Target, an MG10 domain-containing bacterial alpha-2-macroglobulin sequence from Hymenobacter: MQLQRQLFRERRTAAGPVLEPLTPAKPLRVGEVLVVRLTLRTDRTLEYVHLKDQRAAGLELISQVSGYRYQGGLGYYESPRDAATNFFMGELPKGTHVFEYRLRAAQSGDFSGGLSQIQCLYASEFTSHSAGQRLQIGSN

Starting design, an 81-residue minibinder: SEEEKIIEKLKKILDLLEKKMEELGFDPKFIKEVKRFKEKFVERKNIKALILFIEIMYEIVMNKIEEKEEEEEEEEEEEEQ

Predicted starting complex, target first:
Amino acid sequence: MQLQRQLFRERRTAAGPVLEPLTPAKPLRVGEVLVVRLTLRTDRTLEYVHLKDQRAAGLELISQVSGYRYQGGLGYYESPRDAATNFFMGELPKGTHVFEYRLRAAQSGDFSGGLSQIQCLYASEFTSHSAGQRLQIGSN
Amino acid sequence: SEEEKIIEKLKKILDLLEKKMEELGFDPKFIKEVKRFKEKFVERKNIKALILFIEIMYEIVMNKIEEKEEEEEEEEEEEEQ
């Protein structure tokens, strides 16, 4: 089971939203929208799966509310909190699954990005996490 | 046994959380999955999984309560303006 987290700036254009990678020369700035993309790969169907994505302290939820979602043939419950977003799913089929959600940059600074962690509740030895990352947010 | 008594207490906690989830209007499909997980972990006598599941369900329920309280506060502020 593999978990990868990618962070993008979302910029709106006349043709729709565009996701841009963050670079040291062009860091995220206060007021901008960040898209978190979690890519989960499993070589077998899993059950009772919990994914928790911790976020940098300078990021805030945009009016996201908890709820049950269907995306890409996968049903899951999404529960966003101040410091993390939880995803809970009864069944995770074999293959690659992508979860995306949005945050707003609220404070400038240099922050720990926290960990993204996934586990099977019935067998805690089946766990994985993303590498921790720093996030720099520039002032407006 | 003591193990069975512990499992029964954990199951009752989950039963209360499930009832609260129904009162808060959670999706019936999600509640059905929560019931299936509870029954599975009880059947297998998996105390560790039951405790972890309670922790997750508690966070989810408390988050929903907070979201509803925030919605009520925003509505009150708009009415005062």

The site was a strand surface bearing target Y68, Y77 and F88, bordered by loops carrying Y48, L121, Y122 and the charged R81 and D82. The binder met it mainly with helices 2 and 3, using F30, F37, F41, F53, I56 and I60 for nonpolar contact and the far end of helix 3 for polar contact. All structures and outcomes here were computed, and none was measured in an assay.

The first variant, F37->W/I60->L, ranked about the same as the start. The binder's larger W37 traded target F88 for M89 and L121, while L60 picked up F88. Binder F30 and F53 both lost F88, so gains and losses may have cancelled.

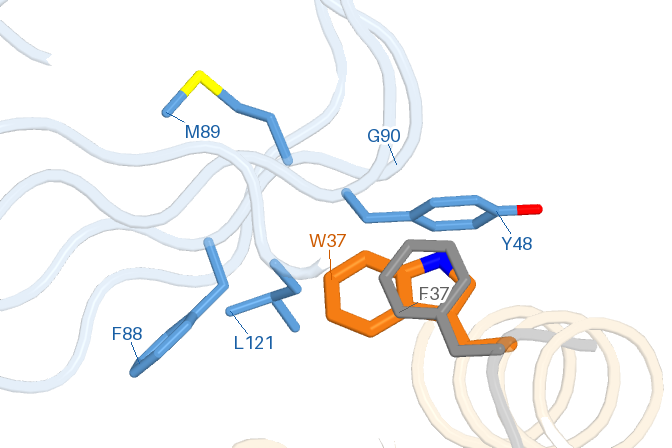
F37->W near target Y48, F88, M89 and L121, with the old side chain gray, the new one orange and target residues blue. Each close-up shows one of several predicted models, with close polar atoms joined by dashes; the discussion ignores those that don't recur across predictions.

With E66->S/E67->H, predicted affinity fell. The binder's glutamates had formed a salt bridge to target R81 and hydrogen bonds to target S66, respectively. The variant could not be placed reliably, perhaps because these polar anchors were gone.

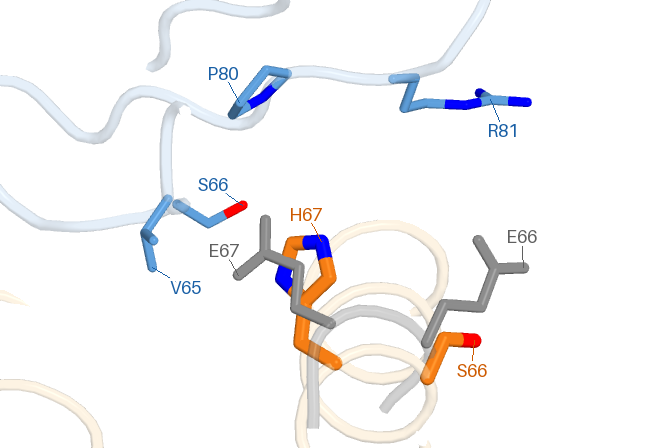
E66->S/E67->H beside target V65, S66, P80 and R81.

K29->E/E33->L/I60->M ranked far better and became the working design. Binder E33 had hydrogen-bonded to target Y68, whereas L33 lay against Y68, Y77 and F88, a plausible fit of leucine to aromatic rings. Binder M60 moved from target Y77 to F88, and E29 reached Y68. The whole pose also shifted, bringing binder D27 into a hydrogen bond with target Y77, so no single edit can take the credit.

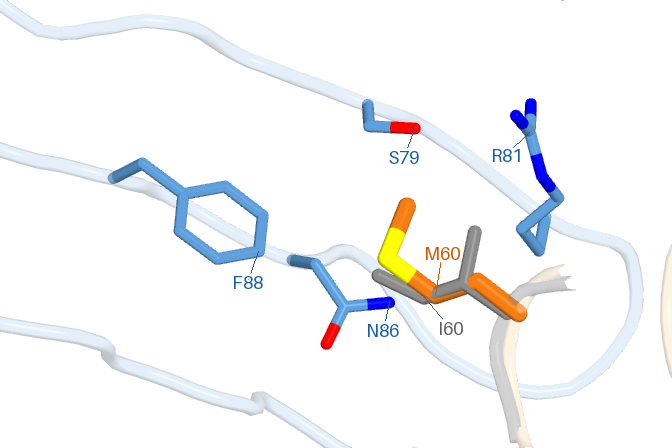
I60->M near target S79, R81, N86 and F88, with the old binder laid onto the new pose.

The predicted effect of F30->Y/K40->R/E67->R was strongly negative, and no dependable pose emerged. Binder F30 had rested on target Y77 and F88, K40 on Y48, and E67 had hydrogen-bonded to the backbone of D82. A hydroxyl among the rings or a positive charge near target R81 could each have been costly.

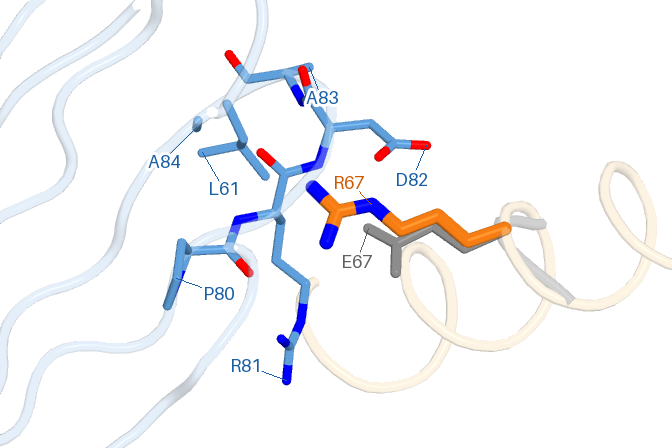
E67->R near target P80, R81, D82 and A83, with the variant laid onto the earlier design's pose.

G25->K/F37->W raised predicted affinity and was carried forward. Binder position 25, in a loop, had no lasting target contact before or after. In helix 2, W37 kept the phenylalanine's contacts with target Y48, G90 and L121 and added F88 and M89. Tryptophan had brought no net gain alongside I60->L, so any benefit from its broader ring probably depended on the surrounding residues and pose.

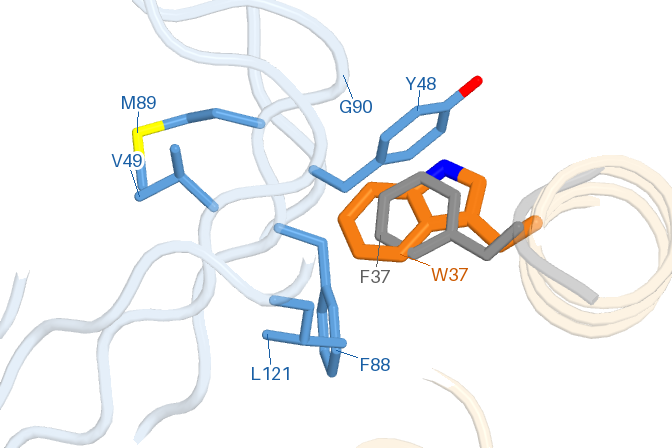
F37->W among target Y48, F88, M89, G90 and L121.

Next came N63->E/K64->A, which ranked better and became the working design. Binder N63 had lacked a steady partner in this pose, but E63 formed a salt bridge with target K52. Alanine at binder position 64 removed a positive charge from beside target R81. Both edits suited this basic patch, though their shares cannot be separated.

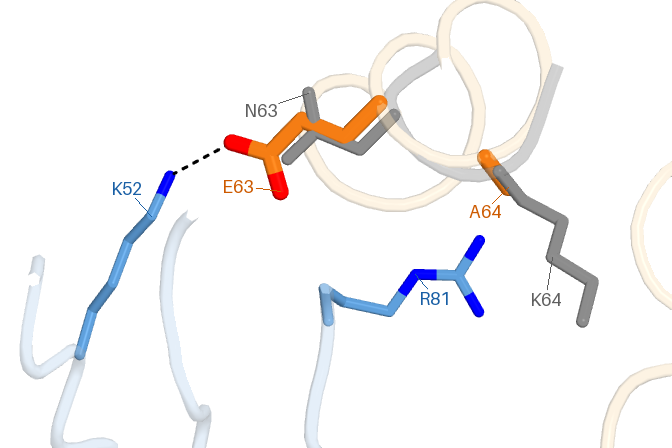
N63->E/K64->A with target K52 and R81.

Predicted affinity fell sharply with F30->I/L52->Y/E63->K. Binder I30 still touched target Y77 and F88, but Y52 left L121 for S124. Lysine at binder position 63 gave up the salt bridge and carried the same charge as its former partner, target K52, which is a likely contributor.

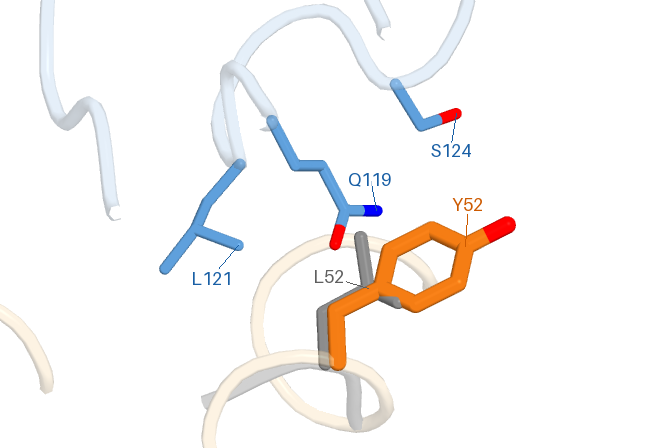
L52->Y near target Q119, L121 and S124.

K32->E/R36->E/K40->A left the ranking essentially unchanged. Binder position 32 stayed off the target, E36 lost the arginine's hydrogen bond to target Y68, and A40 still touched Y48. Neither that bond nor a long side chain at position 40 seemed essential.

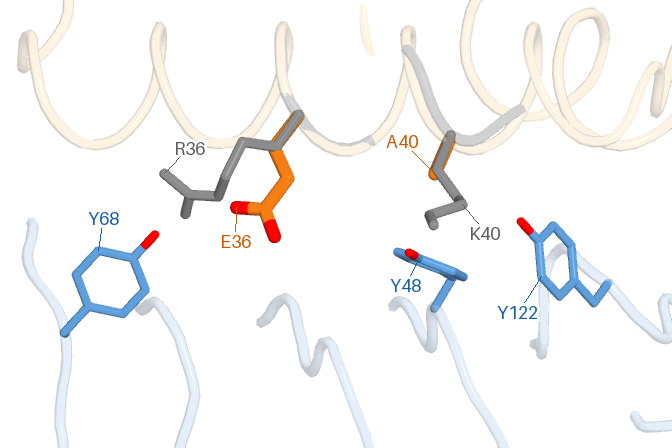
R36->E/K40->A near target Y48, Y68 and Y122.

For D27->K/E29->S/Y58->E, the predicted effect was neutral. Binder K27 lost the aspartate's hydrogen bond to target Y77, but S29 and the backbone of F30 now bonded to that tyrosine, possibly compensating. Binder position 58 remained outside the interface.

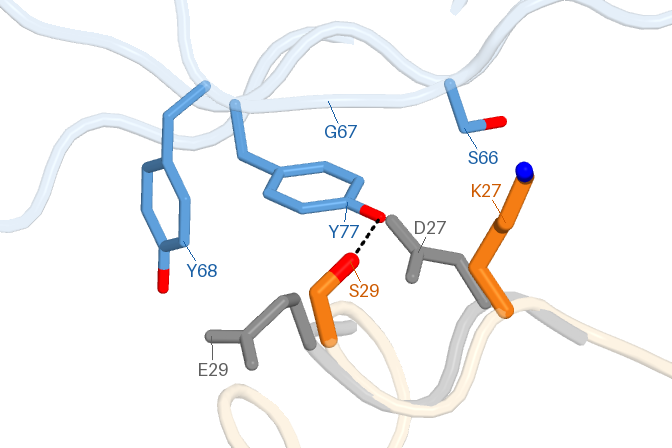
D27->K/E29->S near target S66, G67, Y68 and Y77.

D27->L/L52->I/M60->L ranked level with the working design. Binder L27 exchanged target Y77 for S66, I52 stayed on L121, and L60 held F88 while trading N86 for R81. The conservative swaps preserved the nonpolar contacts, which may explain the tolerance.

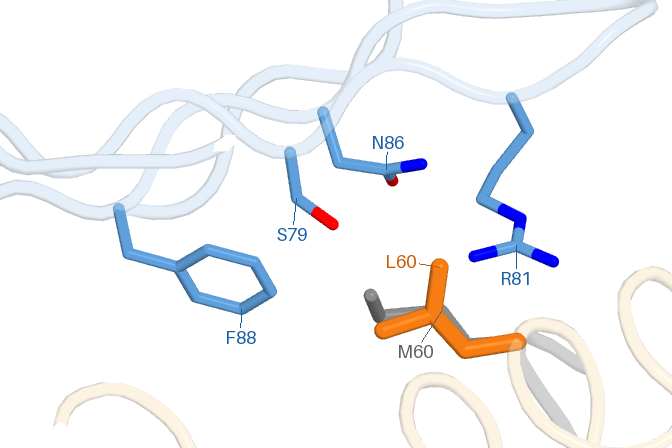
M60->L near target S79, R81, N86 and F88.

The variant F30->P/L52->V ranked far worse. Binder V52 still reached target L121, but P30 lost both Y77 and F88, and nearby D27 and L33 lost Y77 and Y68, respectively. Proline lacks both an aromatic ring and a backbone NH, so it may have emptied this patch and disturbed helix 2.

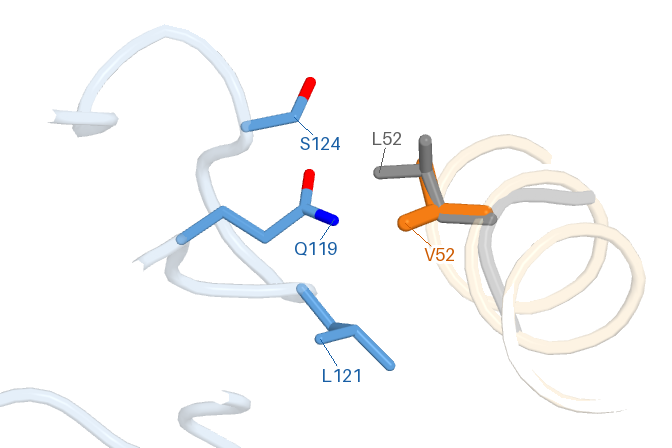
L52->V near target Q119, L121 and S124.

W37->Y/K40->Y/F41->W lowered predicted affinity. Binder Y37 no longer reached target F88 or M89, W41 lost Y122, and Y40 simply kept Y48. All three positions were now aromatic, yet covered less of the site, suggesting that ring shape mattered.

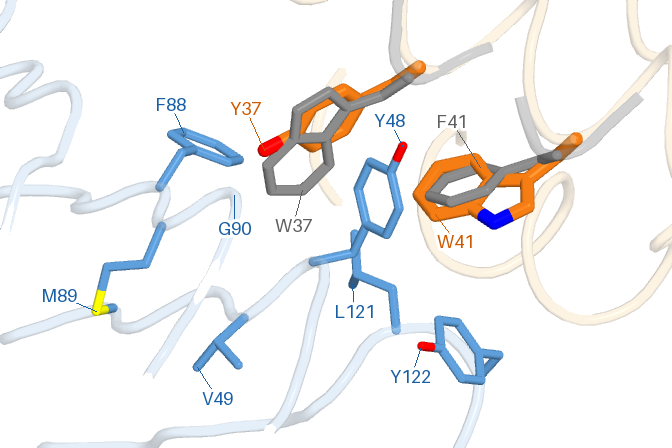
W37->Y/F41->W among target Y48, F88, M89, L121 and Y122.

With E29->Y/R44->W, predicted affinity held steady. Both binder residues had only grazed the target, whereas Y29 now leaned on target Y68 and W44 on Y48 and Y122. The contacts do not explain why this added coverage brought no gain.

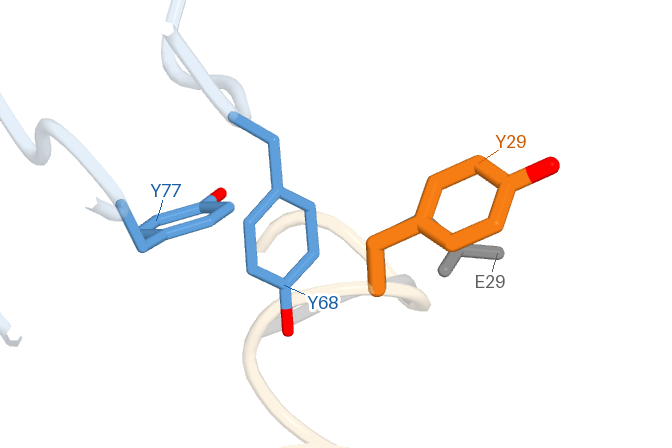
E29->Y near target Y68 and Y77.

K40->A/E43->K/L52->K made no appreciable difference to the ranking. Binder A40 again retained target Y48, and position 43 had no steady partner. The binder's new lysine at 52 touched target Q119 and L121, its hydrocarbon stem probably standing in for leucine.

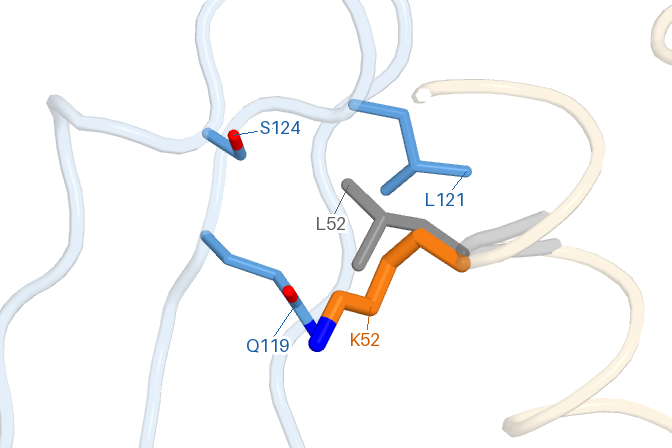
L52->K near target Q119, L121 and S124.

F53->Y/E63->R/A64->D had a large negative predicted effect. Binder Y53 stayed against target L121 but brought a hydroxyl to a nonpolar contact, and R63 forfeited the salt bridge to target K52. Binder D64 paired with target R81 while E67 lost that pairing, so the new bridge was merely a substitute.

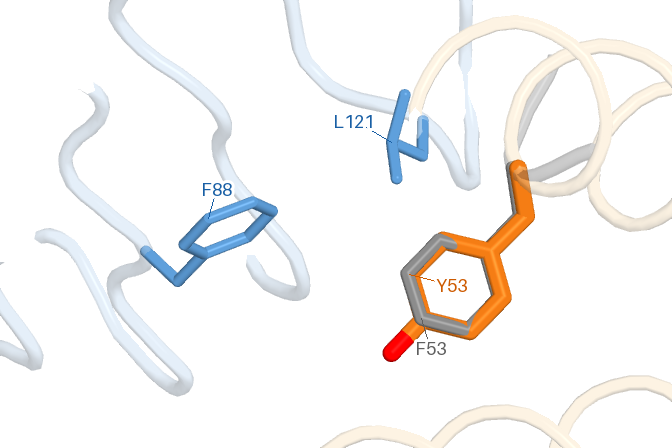
F53->Y near target F88 and L121.

F53->R/E67->A ranked far worse, with no trustworthy placement on the target. The edits put a charge where binder F53 had met target L121 and removed E67's bonds to target R81 and the D82 backbone. Either could account for the result.

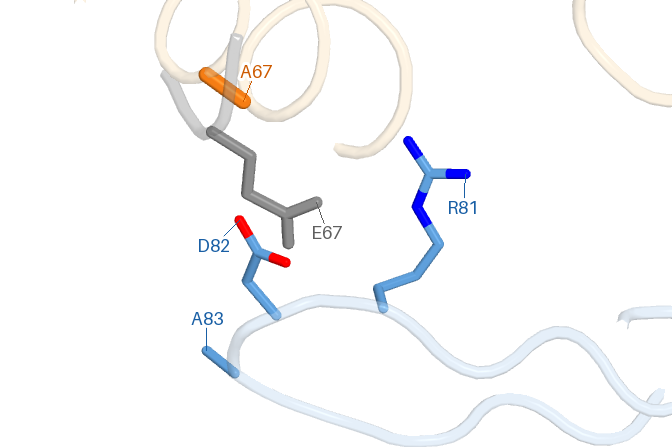
E67->A near target R81, D82 and A83.

The best design overall carried G25->K/K29->E/E33->L/F37->W/I60->M/N63->E/K64->A. It ranked far better than the start, and its interface was predicted with confidence.

Final design: SEEEKIIEKLKKILDLLEKKMEELKFDPEFIKLVKRWKEKFVERKNIKALILFIEIMYEMVMEAIEEKEEEEEEEEEEEEQ

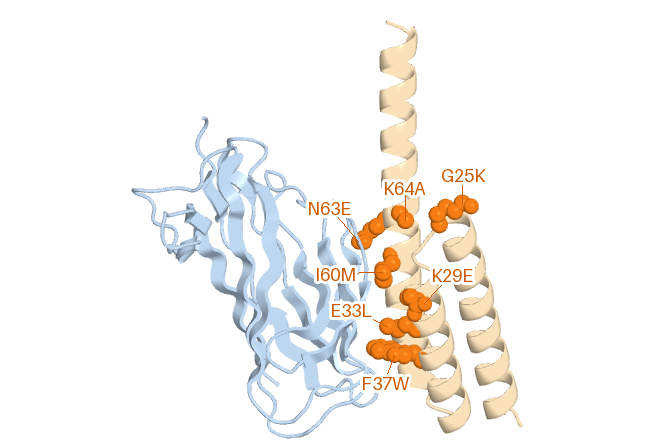
The final complex, with the target pale blue, the binder pale orange and side chains that differ from the start as orange spheres.

For this target, the predictions favor a continuous nonpolar face with acidic residues at one end. Binder F30 and L33 covered the target's aromatic patch of Y68, Y77 and F88, while W37 and F41 spanned Y48, M89, L121 and Y122. From helix 3, binder F53 and I56 met target L121, and M57 and a methionine or leucine at 60 met F88. Binder glutamates at 59 and 63 paired with target K52, and E67 with R81, with a small neutral residue at 64 between them. Binder positions 27, 29, 36, 40 and 44 appeared more permissive, and 52 accepted isoleucine or lysine.

The predictions argue against replacing binder F30, F53 or E67, placing a positive charge at 63, or reshuffling the rings at 37 and 41. Every variant that did so ranked worse, although each carried several edits, so the individual costs remain inferred.